Scientist: The target is maltose O-acetyltransferase from Brachyspira: MNIKEFLKDYSSGKSIDMFSEEFINIANKMQETEKLLWQYNNTFQSYKNNKDILNKIFEANIDESVIIMPNFHVDIGNIEFGKNIFINKNCTIMDIGGVIIEDNVQIAHNVSIITPNHDFNNRNILIPKRIVINKNVWIGTGAIILPGVTIGENSIVAAGAVVNKDVESNTIVGGNPAKVIKRL

The starting binder is a nanobody, numbered sequentially along its chain: EVQLVESGGGLVQAGDSLRLSCTASGRTSDTPLSAWFRQAPGKEREFVSVIMWMFGATDYADSVRGRFSISADSAKNTVYLQMNSLKPEDTAVYYCAVNQDLVHVNVKNPKDWDHWGQGTQVTVSS

Backbone model:
């Protein structure tokens, strides 16, 4: 089973039982991904020297202009990349719900991008929702992007923001929960 | 070659508690799934509880939910089943099971489990 194709049906909040056969296969993929991440994160200048490992993690031919600084975390590599993307150190992307990162996105240090949540009444039920980061977005240090959020093009997420709702194009948002600070 | 040894069974009265243990020997420190099943006389082996070590996630058969608790101690290679508020209907031989590989496992189907203990008898009198 292609895990990314399976998860397309779950990108908008359909439930996954963590003890289902399908999720047990996803858990196996998480273990495989963890081994590849360890290799990437423990090689000097991996962003130059170890790009083949990124292609294995993401199961795709990642554009040469994509730079991801160690150390980083993804769950299964369910991310679609555009071009000219820079992701700085210590970012965590919990990507079961899928993440789309368009062209010219810059992501600063210690950003968390979180697609999964759990059912309030049953923590064995996973509820993933896709996150979309549109063209020319800049995400500041320590920001948290919550499940199901779309960040409109050219927008800026200020450092430390907690984004729980879609961000309009051409805006700066900040705070917890994030609110519009300025229109560009 | 994993070997599983259950212990902690016995004869108790309704309302009592027991704790079952299942100790694994061999190279089982990275076993991703462990479970308890039980078999009453004349019945098929049925699911009781499962733990997924990676996430600490647990699940239970409806008949035992709220009364039984599965846990694990990785340092001892041991899985426990704490059985509270025992009923005569809980009388069965209890088996632990483990899988060392995560591939297409239906956790509630006994046929999908690779390694089994020899079983420990639990008898609950009225």
């Amino acid at each position: 089973m292609n895990i990314k194709e399976f998860l397309k049906d779950y990108s908008s909040g359909k439930s996954i039982d963590m003890f289902s056969e399908e999720f047990i296969n996803i858990a196996n993929k998480m273990q495989e991904t963890e081994k590849l991440l360890w290799q990437y994160n423990n090689t000097f200048q991996s962003y130059k020297n170890n790009k083949d490992i990124l292609n294995k993690i993401f199961e795709a031919n990642i554009d040469e202009s994509v730079i991801i600084m160690p150390n980083f975390h993804v769950d299964i590599g369910n991310i679609e990349f555009g071009k000219n993307i820079f992701i700085n150190k210590n970012c965590t992307i919990m990507d079961i719900g899928g993440v789309i990162i368009e062209d010219n996105v810059q992501i600063a240090h210690n950003v968390s991008i979180i697609t999964p949540n759990h059912d309030f009444n049953n923590r064995n039920i996973l509820i993933p929702k896709r996150i979309v980061i549109n063209k020319n977005v800049w995400i500041g240090t320590g920001a948290i992007i919550l499940p199901g959020v779309t960040i409109g093009e050219n927008s800026i997420v200020a450092a430390g923001a907690v984004v729980n709702k879609d961000v309009e194009s051409n805006t700066i948002v900040g705070g917890n929960p994030a609110k519009v600070i300025k229109r560009l | 070659e994993v070997q599983l040894v259950e212990s902690g069974g016995g004869l108790v009265q309704a309302g009592d508690s027991l704790r079952l243990s299942c100790t694994a020997s061999g190279r089982t420190s990275d076993t991703p799934l462990s479970a308890w099943f039980r078999q009453a006389p004349g019945k098929e082996r049925e699911f009781v509880s499962v733990i997924m070590w990676m996430f600490g996630a647990t699940d239970y058969a409806d008949s035992v939910r709220g009364r039984f608790s599965i846990s694990a101690d990785s340092a001892k290679n041991t899985v426990y089943l704490q059985m509270n508020s025992l009923k005569p209907e809980d009388t069965a031989v209890y088996y632990c099971a483990v899988n060392q590989d995560l591939v297409h496992v239906n956790v509630k189907n006994p046929k999908d489990w690779d390694h089994w203990g020899q079983g420990t008898q639990v008898t609950v009198s009225s």

Where do they meet?

Colleague: Every structure and effect here is computed, not measured. The nanobody covers a helical stretch of the target from Glu21 to Gln31, plus neighbouring loops. CDR2 gathers around target Phe19, while CDR3 reaches Phe19, Ile24 and Asn28.

Scientist: Binder Leu33 rests against target Ile24, and Val105 grazes target Glu21 and Ile24. Would L33K+V105A be expected to hurt binding?

Colleague: Yes, it's predicted to hurt badly, leaving no reliable binding arrangement. A charge beside hydrophobic Ile24 may be costly, though the smaller alanine could also contribute.

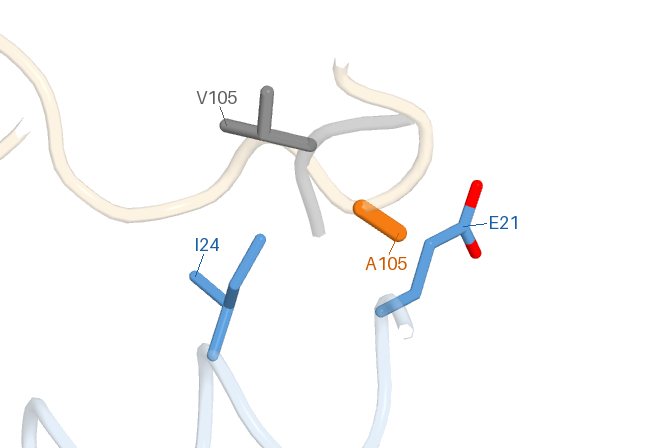
V105A on the earlier pose near target Glu21 and Ile24, with the old side chain gray, the new one orange and target residues blue. These views use one predicted model apiece and draw its polar contacts as dashes; a bond that most other predictions lack is treated as absent in the text.

Scientist: Binder Asp59 lies against target Phe19, and Asp112 sits near the like charge of target Glu21. How would D59G+D112E change the interaction?

Colleague: It's expected to weaken it greatly, and the binder's placement becomes uncertain. Glycine removes a side chain from beside Phe19 and may loosen CDR2, while glutamate keeps the negative charge.

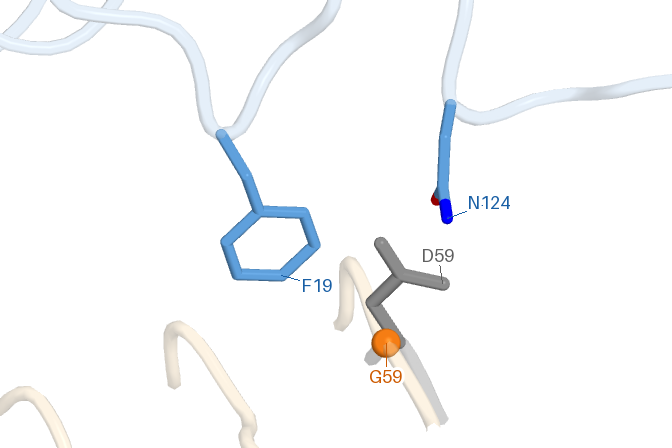
D59G with target Phe19 and Asn124.

Scientist: Binder Met52 touches target Phe19, Gln100 has no lasting contact, and His104 skims target Glu21 and Asn25. Would M52F+Q100W+H104N be expected to raise or lower binding?

Colleague: Neither, by the prediction, so the starting design remains the current lead. Phe52 reaches target Phe19, Phe23, Ile24 and Ala27, Asn104 hydrogen-bonds to target Asn25, and Trp100 finds no steady partner. The contacts don't explain why nothing is gained.

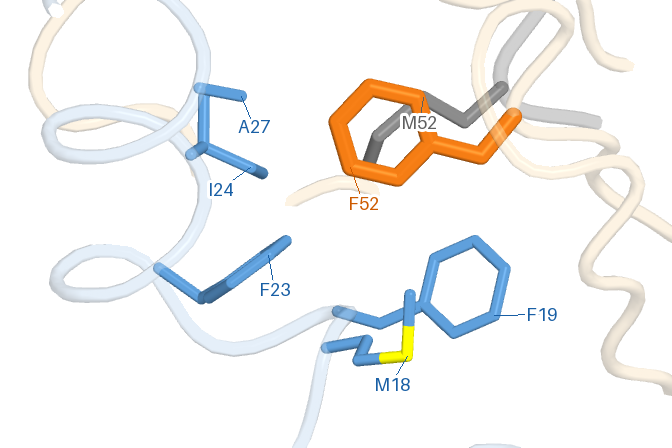
M52F with target Phe19, Phe23, Ile24 and Ala27.

Scientist: Binder Met52 and Ala57 both meet target Phe19. How does the M52V+A57V design compare with the current lead?

Colleague: It's predicted to bind far more weakly, with no dependable fit. Valine at 52 may be too short to reach Phe19, but the two mutations aren't separated.

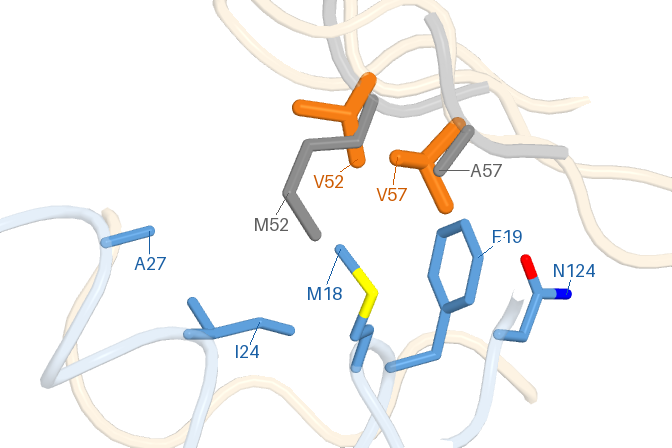
M52V+A57V on the earlier pose, with target Met18, Phe19 and Ile24.

Scientist: Binder Leu102 contacts target Ile24 and Asn28, Asn106 brushes target Glu21, and Val107 meets target Phe19. What is the net effect of L102Q+N106W+V107I?

Colleague: A large predicted loss, without a convincing complex. Polar glutamine probably suits Ile24 less well than leucine does, and the other two mutations add bulk that may not fit.

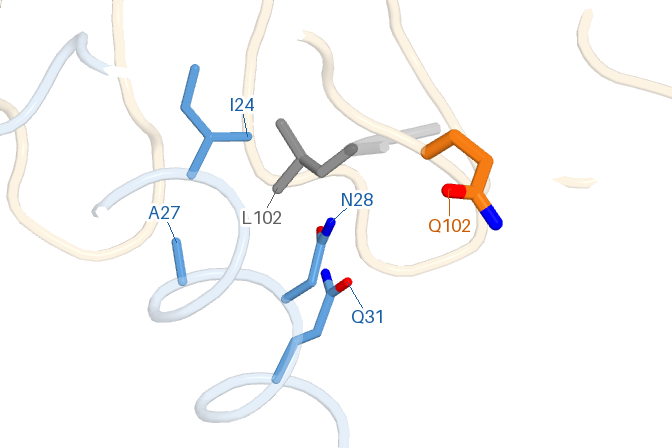
L102Q with target Ile24, Ala27, Asn28 and Gln31.

Scientist: Binder Ala57 sits on target Phe19, and His104 only just reaches target Glu21 and Asn25. Does predicted binding rise after A57K+H104N?

Colleague: No, it's expected to stay flat, so the lead is unchanged. Lys57 lies along target Met18 and Phe19 and hydrogen-bonds to the target's Arg123 backbone, while Asn104 again bonds to Asn25. The cost of stripping water from these polar groups may cancel the benefit.

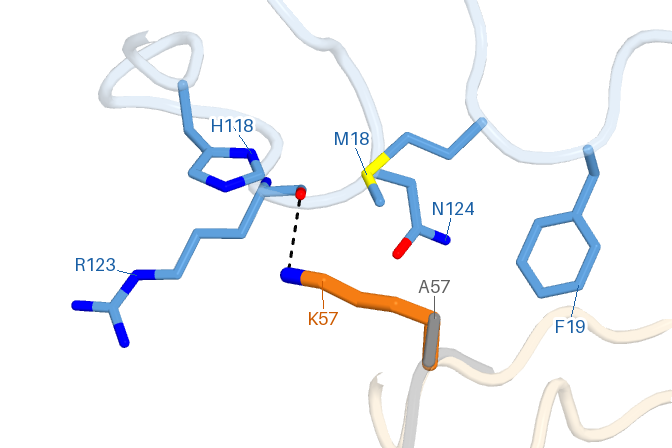
A57K with target Met18, Phe19 and Arg123.

Scientist: Again, binder Met52 and Ala57 touch target Phe19, and His104 grazes target Glu21 and Asn25. Would M52F+A57I+H104N hurt?

Colleague: No, it's predicted to help, and this design becomes the current lead. Phe52 spans target Phe19, Phe23, Ile24 and Ala27, Ile57 covers target Met18 and Phe19, and Asn104 hydrogen-bonds to Asn25. Binder Leu102 also gains target Ala27. Since M52F and H104N brought no gain alongside Q100W, isoleucine may complete the hydrophobic patch, although no design isolates it.

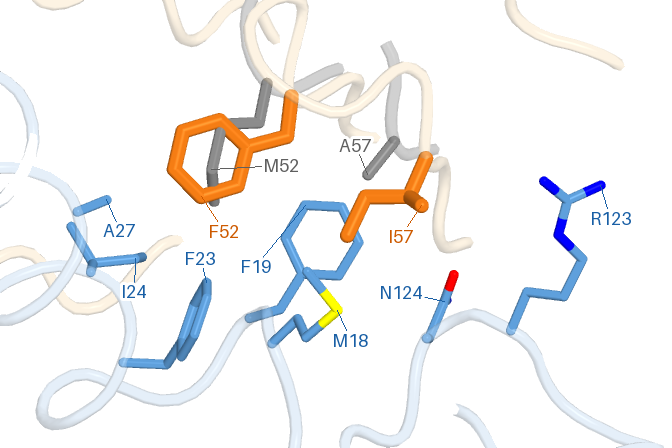
M52F+A57I with target Met18, Phe19, Phe23, Ile24 and Ala27.

Scientist: Binder Phe52 now spans that patch, while Leu33 skims target Phe19 and Ile24, and Ile51 skims Phe19. How would L33M+I51P+F52I change the interaction?

Colleague: It's expected to weaken it sharply, and no trustworthy arrangement emerges. Isoleucine lacks the ring's reach, and proline, having no backbone NH, could distort the strand leading into CDR2.

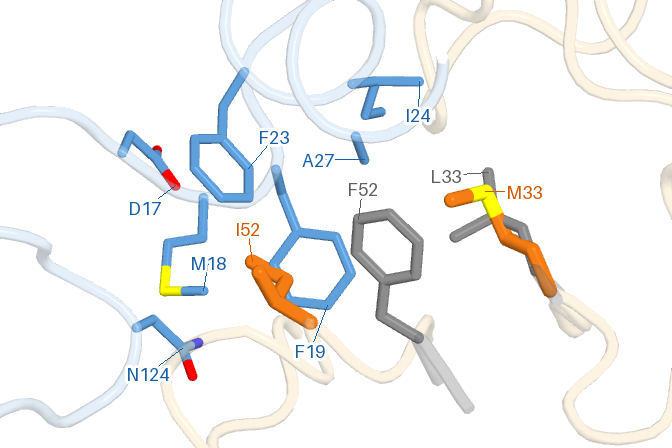
F52I+L33M on the earlier pose, with target Phe19, Phe23 and Ile24.

Scientist: Binder Phe52 and Ile57 share target Phe19, and Val103 lightly touches target Asn25 and Asn28. Is F52M+I57K+V103Y predicted to raise or lower binding?

Colleague: It's predicted to lower it greatly, with no settled placement. This is the earlier A57K+H104N design plus V103Y. That design still formed a modelled complex, which points to tyrosine, perhaps too bulky beside the helix, on top of the lost hydrophobic packing.

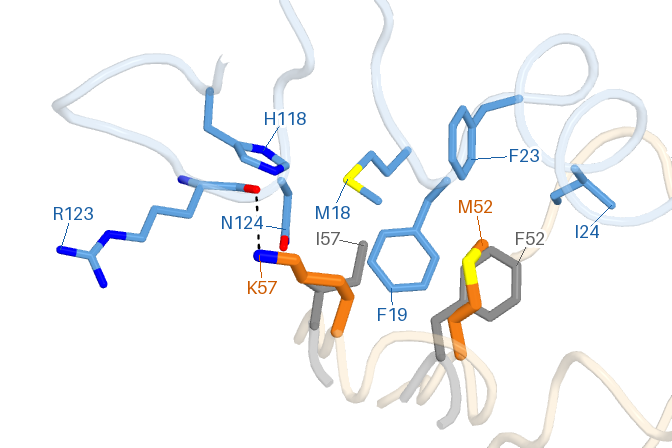
F52M+I57K with target Met18, Phe19, Phe23 and Arg123.

Scientist: Binder Met54 contacts target Gln31, Asp59 meets target Phe19, and Val103 brushes target Asn25 and Asn28. How does M54H+D59V+V103Y compare with the current lead?

Colleague: Its predicted binding is much weaker, and its contacts can't be trusted. Tyr103 is again a suspect, but losing flexible Met54 or replacing Asp59 could matter too.

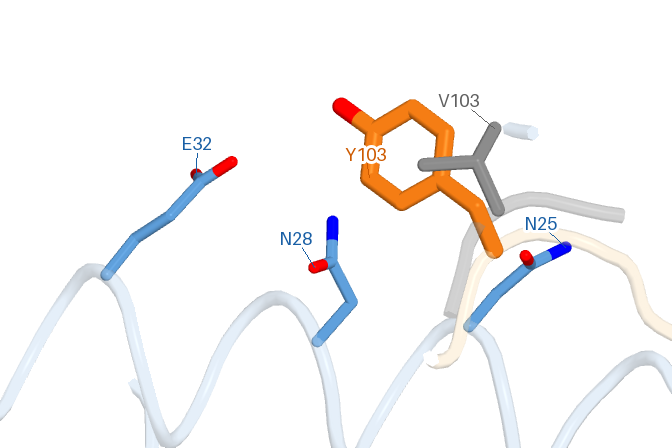
V103Y on the earlier pose, with target Asn25, Asn28 and Glu32.

Scientist: Binder Val50 and Asp59 press on target Phe19, and Leu102 on target Ile24, Ala27 and Asn28. What is the net effect of V50Y+D59Y+L102V?

Colleague: A large computed loss, with no clear docking position. Two tyrosines may crowd Phe19, while the shorter valine may fall short of the helix.

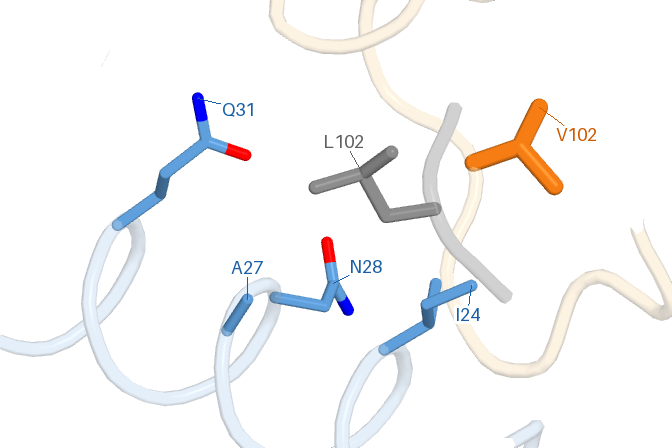
L102V on the earlier pose, with target Ile24, Ala27 and Asn28.

Scientist: Binder Thr58 makes a backbone hydrogen bond to target Asn124, and Asn106 now rests against target Glu21. Does computed binding rise after T58S+N106K?

Colleague: Yes, it's predicted to rise, and both mutations join the current lead. Ser58 keeps the backbone bond, Lys106 lies against Glu21, and binder Asp112 no longer sits close to that glutamate. A better charge balance is a plausible reason, though serine's share is unknown.

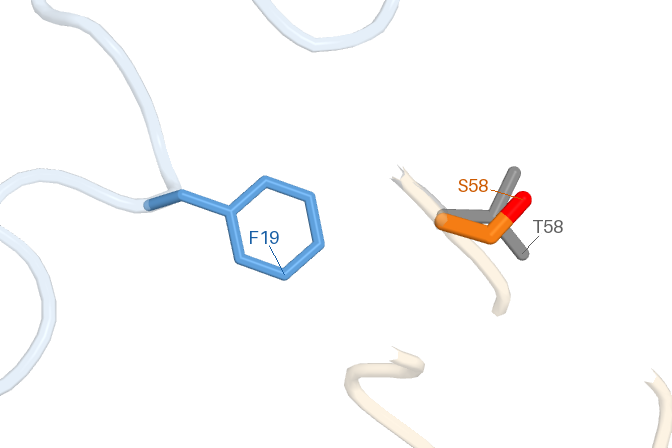
T58S with target Phe19.

Scientist: Binder Leu102 still covers target Ile24, Ala27 and Asn28, and Val107 touches target Phe19. Would L102V+V107W hurt?

Colleague: Yes, it's predicted to hurt severely, leaving no credible complex. Tryptophan may overfill the space beside Phe19, and valine may lose the helix contacts. Every design replacing Leu102 has fared badly, though always with other mutations.

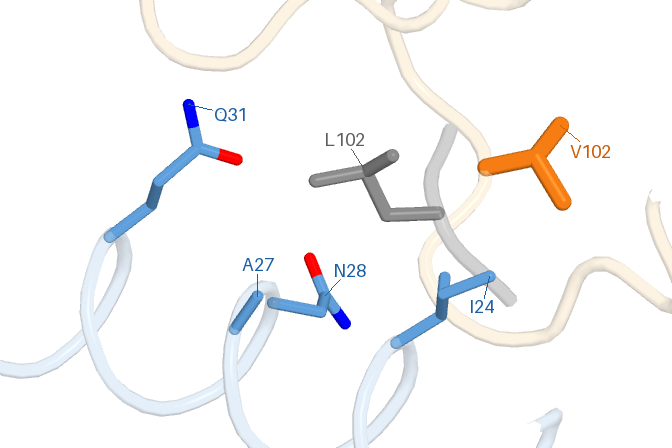
L102V on the earlier pose, beside target Ile24, Ala27, Asn28 and Gln31.

Scientist: Binder Asn109 and Asp112 have no persistent target contact in this lead. How would N109D+D112S change the interaction?

Colleague: No change is predicted, and neither mutation is kept. Asp109 and Ser112 make no steady contact either, and the net charge is the same, which probably explains the tolerance.

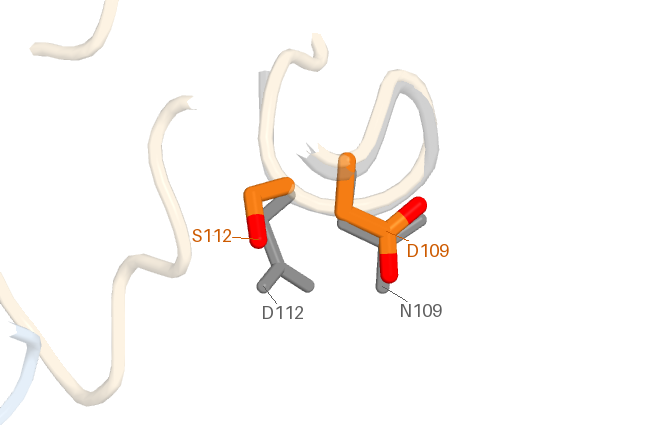
N109D+D112S, with no target residue close enough to draw.

Scientist: Binder Pro32 grazes target Gln31, and Asp59 leans on target Phe19. Would P32L+D59I be expected to raise or lower binding?

Colleague: It's expected to lower it substantially, with the placement unresolved. Losing proline may reshape CDR1. Designs with glycine, valine, tyrosine or isoleucine at 59 all fare poorly, hinting that aspartate does something its contact with Phe19 doesn't reveal.

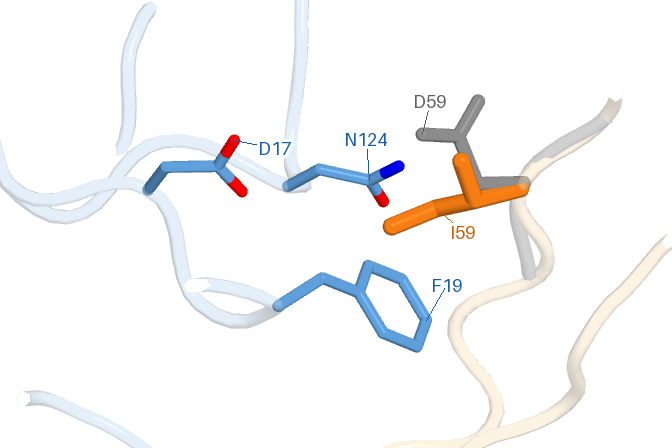
D59I on the earlier pose, with target Asp17, Phe19 and Asn124.

Scientist: Binder Asn104 touches target Glu21 and hydrogen-bonds to target Asn25, while Val105 sits against target Ile24. How does N104V+V105M compare with the current lead?

Colleague: It's expected to bind more weakly, so the lead stands. Val104 touches Glu21 and Asn25 without the hydrogen bonds, and Met105 only skims Glu21 and Ile24. Both the lost bonds and the looser packing may contribute.

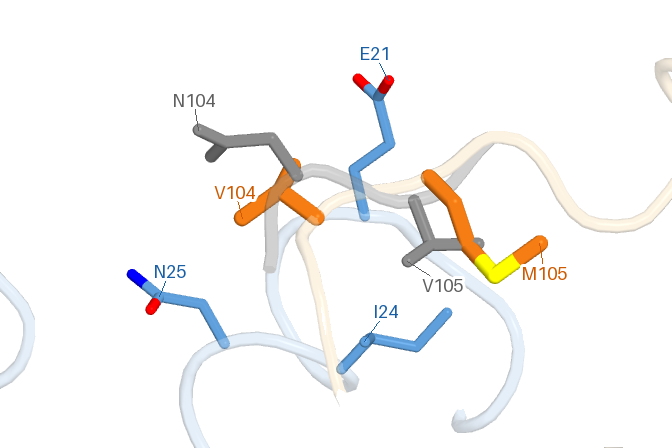
N104V+V105M with target Glu21, Ile24 and Asn25.

Scientist: Which design comes out best overall?

Colleague: The one carrying M52F+A57I+T58S+H104N+N106K. It's predicted to bind far better than the start, with moderate confidence in its modelled interface: EVQLVESGGGLVQAGDSLRLSCTASGRTSDTPLSAWFRQAPGKEREFVSVIFWMFGISDYADSVRGRFSISADSAKNTVYLQMNSLKPEDTAVYYCAVNQDLVNVKVKNPKDWDHWGQGTQVTVSS

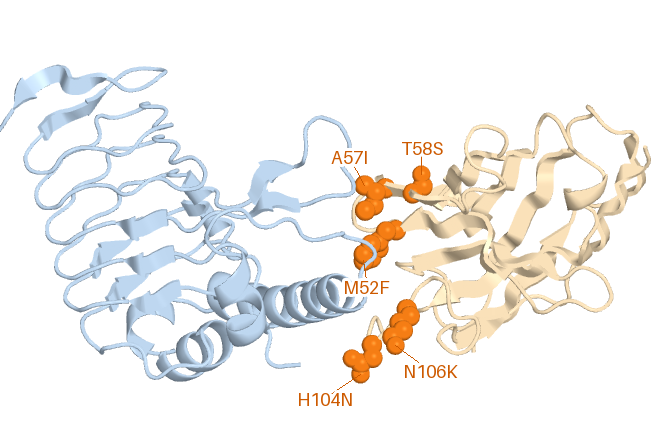
The final complex, with the target pale blue, the binder pale orange and side chains that differ from the start as orange spheres.

Scientist: So what does this target want from a binder?

Colleague: The predictions favor close hydrophobic cover of target Met18, Phe19 and the adjoining helix. In the binder, that means aromatic Phe52 and Phe55, aliphatic Ile57, and compact Val50 and Val107. Met54 reaches target Met30 and Gln31, while Leu102 and Val105 cover target Ile24.

At the polar edge, they favor Asn104 hydrogen-bonding to target Asn25, a positive Lys106 beside target Glu21, a backbone bond from position 58 to target Asn124, and keeping Asp59.

They disfavor tyrosine at binder position 103. Less certainly, because the mutations came in groups, they argue against large rings at 50 or 107, valine or isoleucine at 52, shorter or polar side chains at 102, lysine at 33 and proline at 51.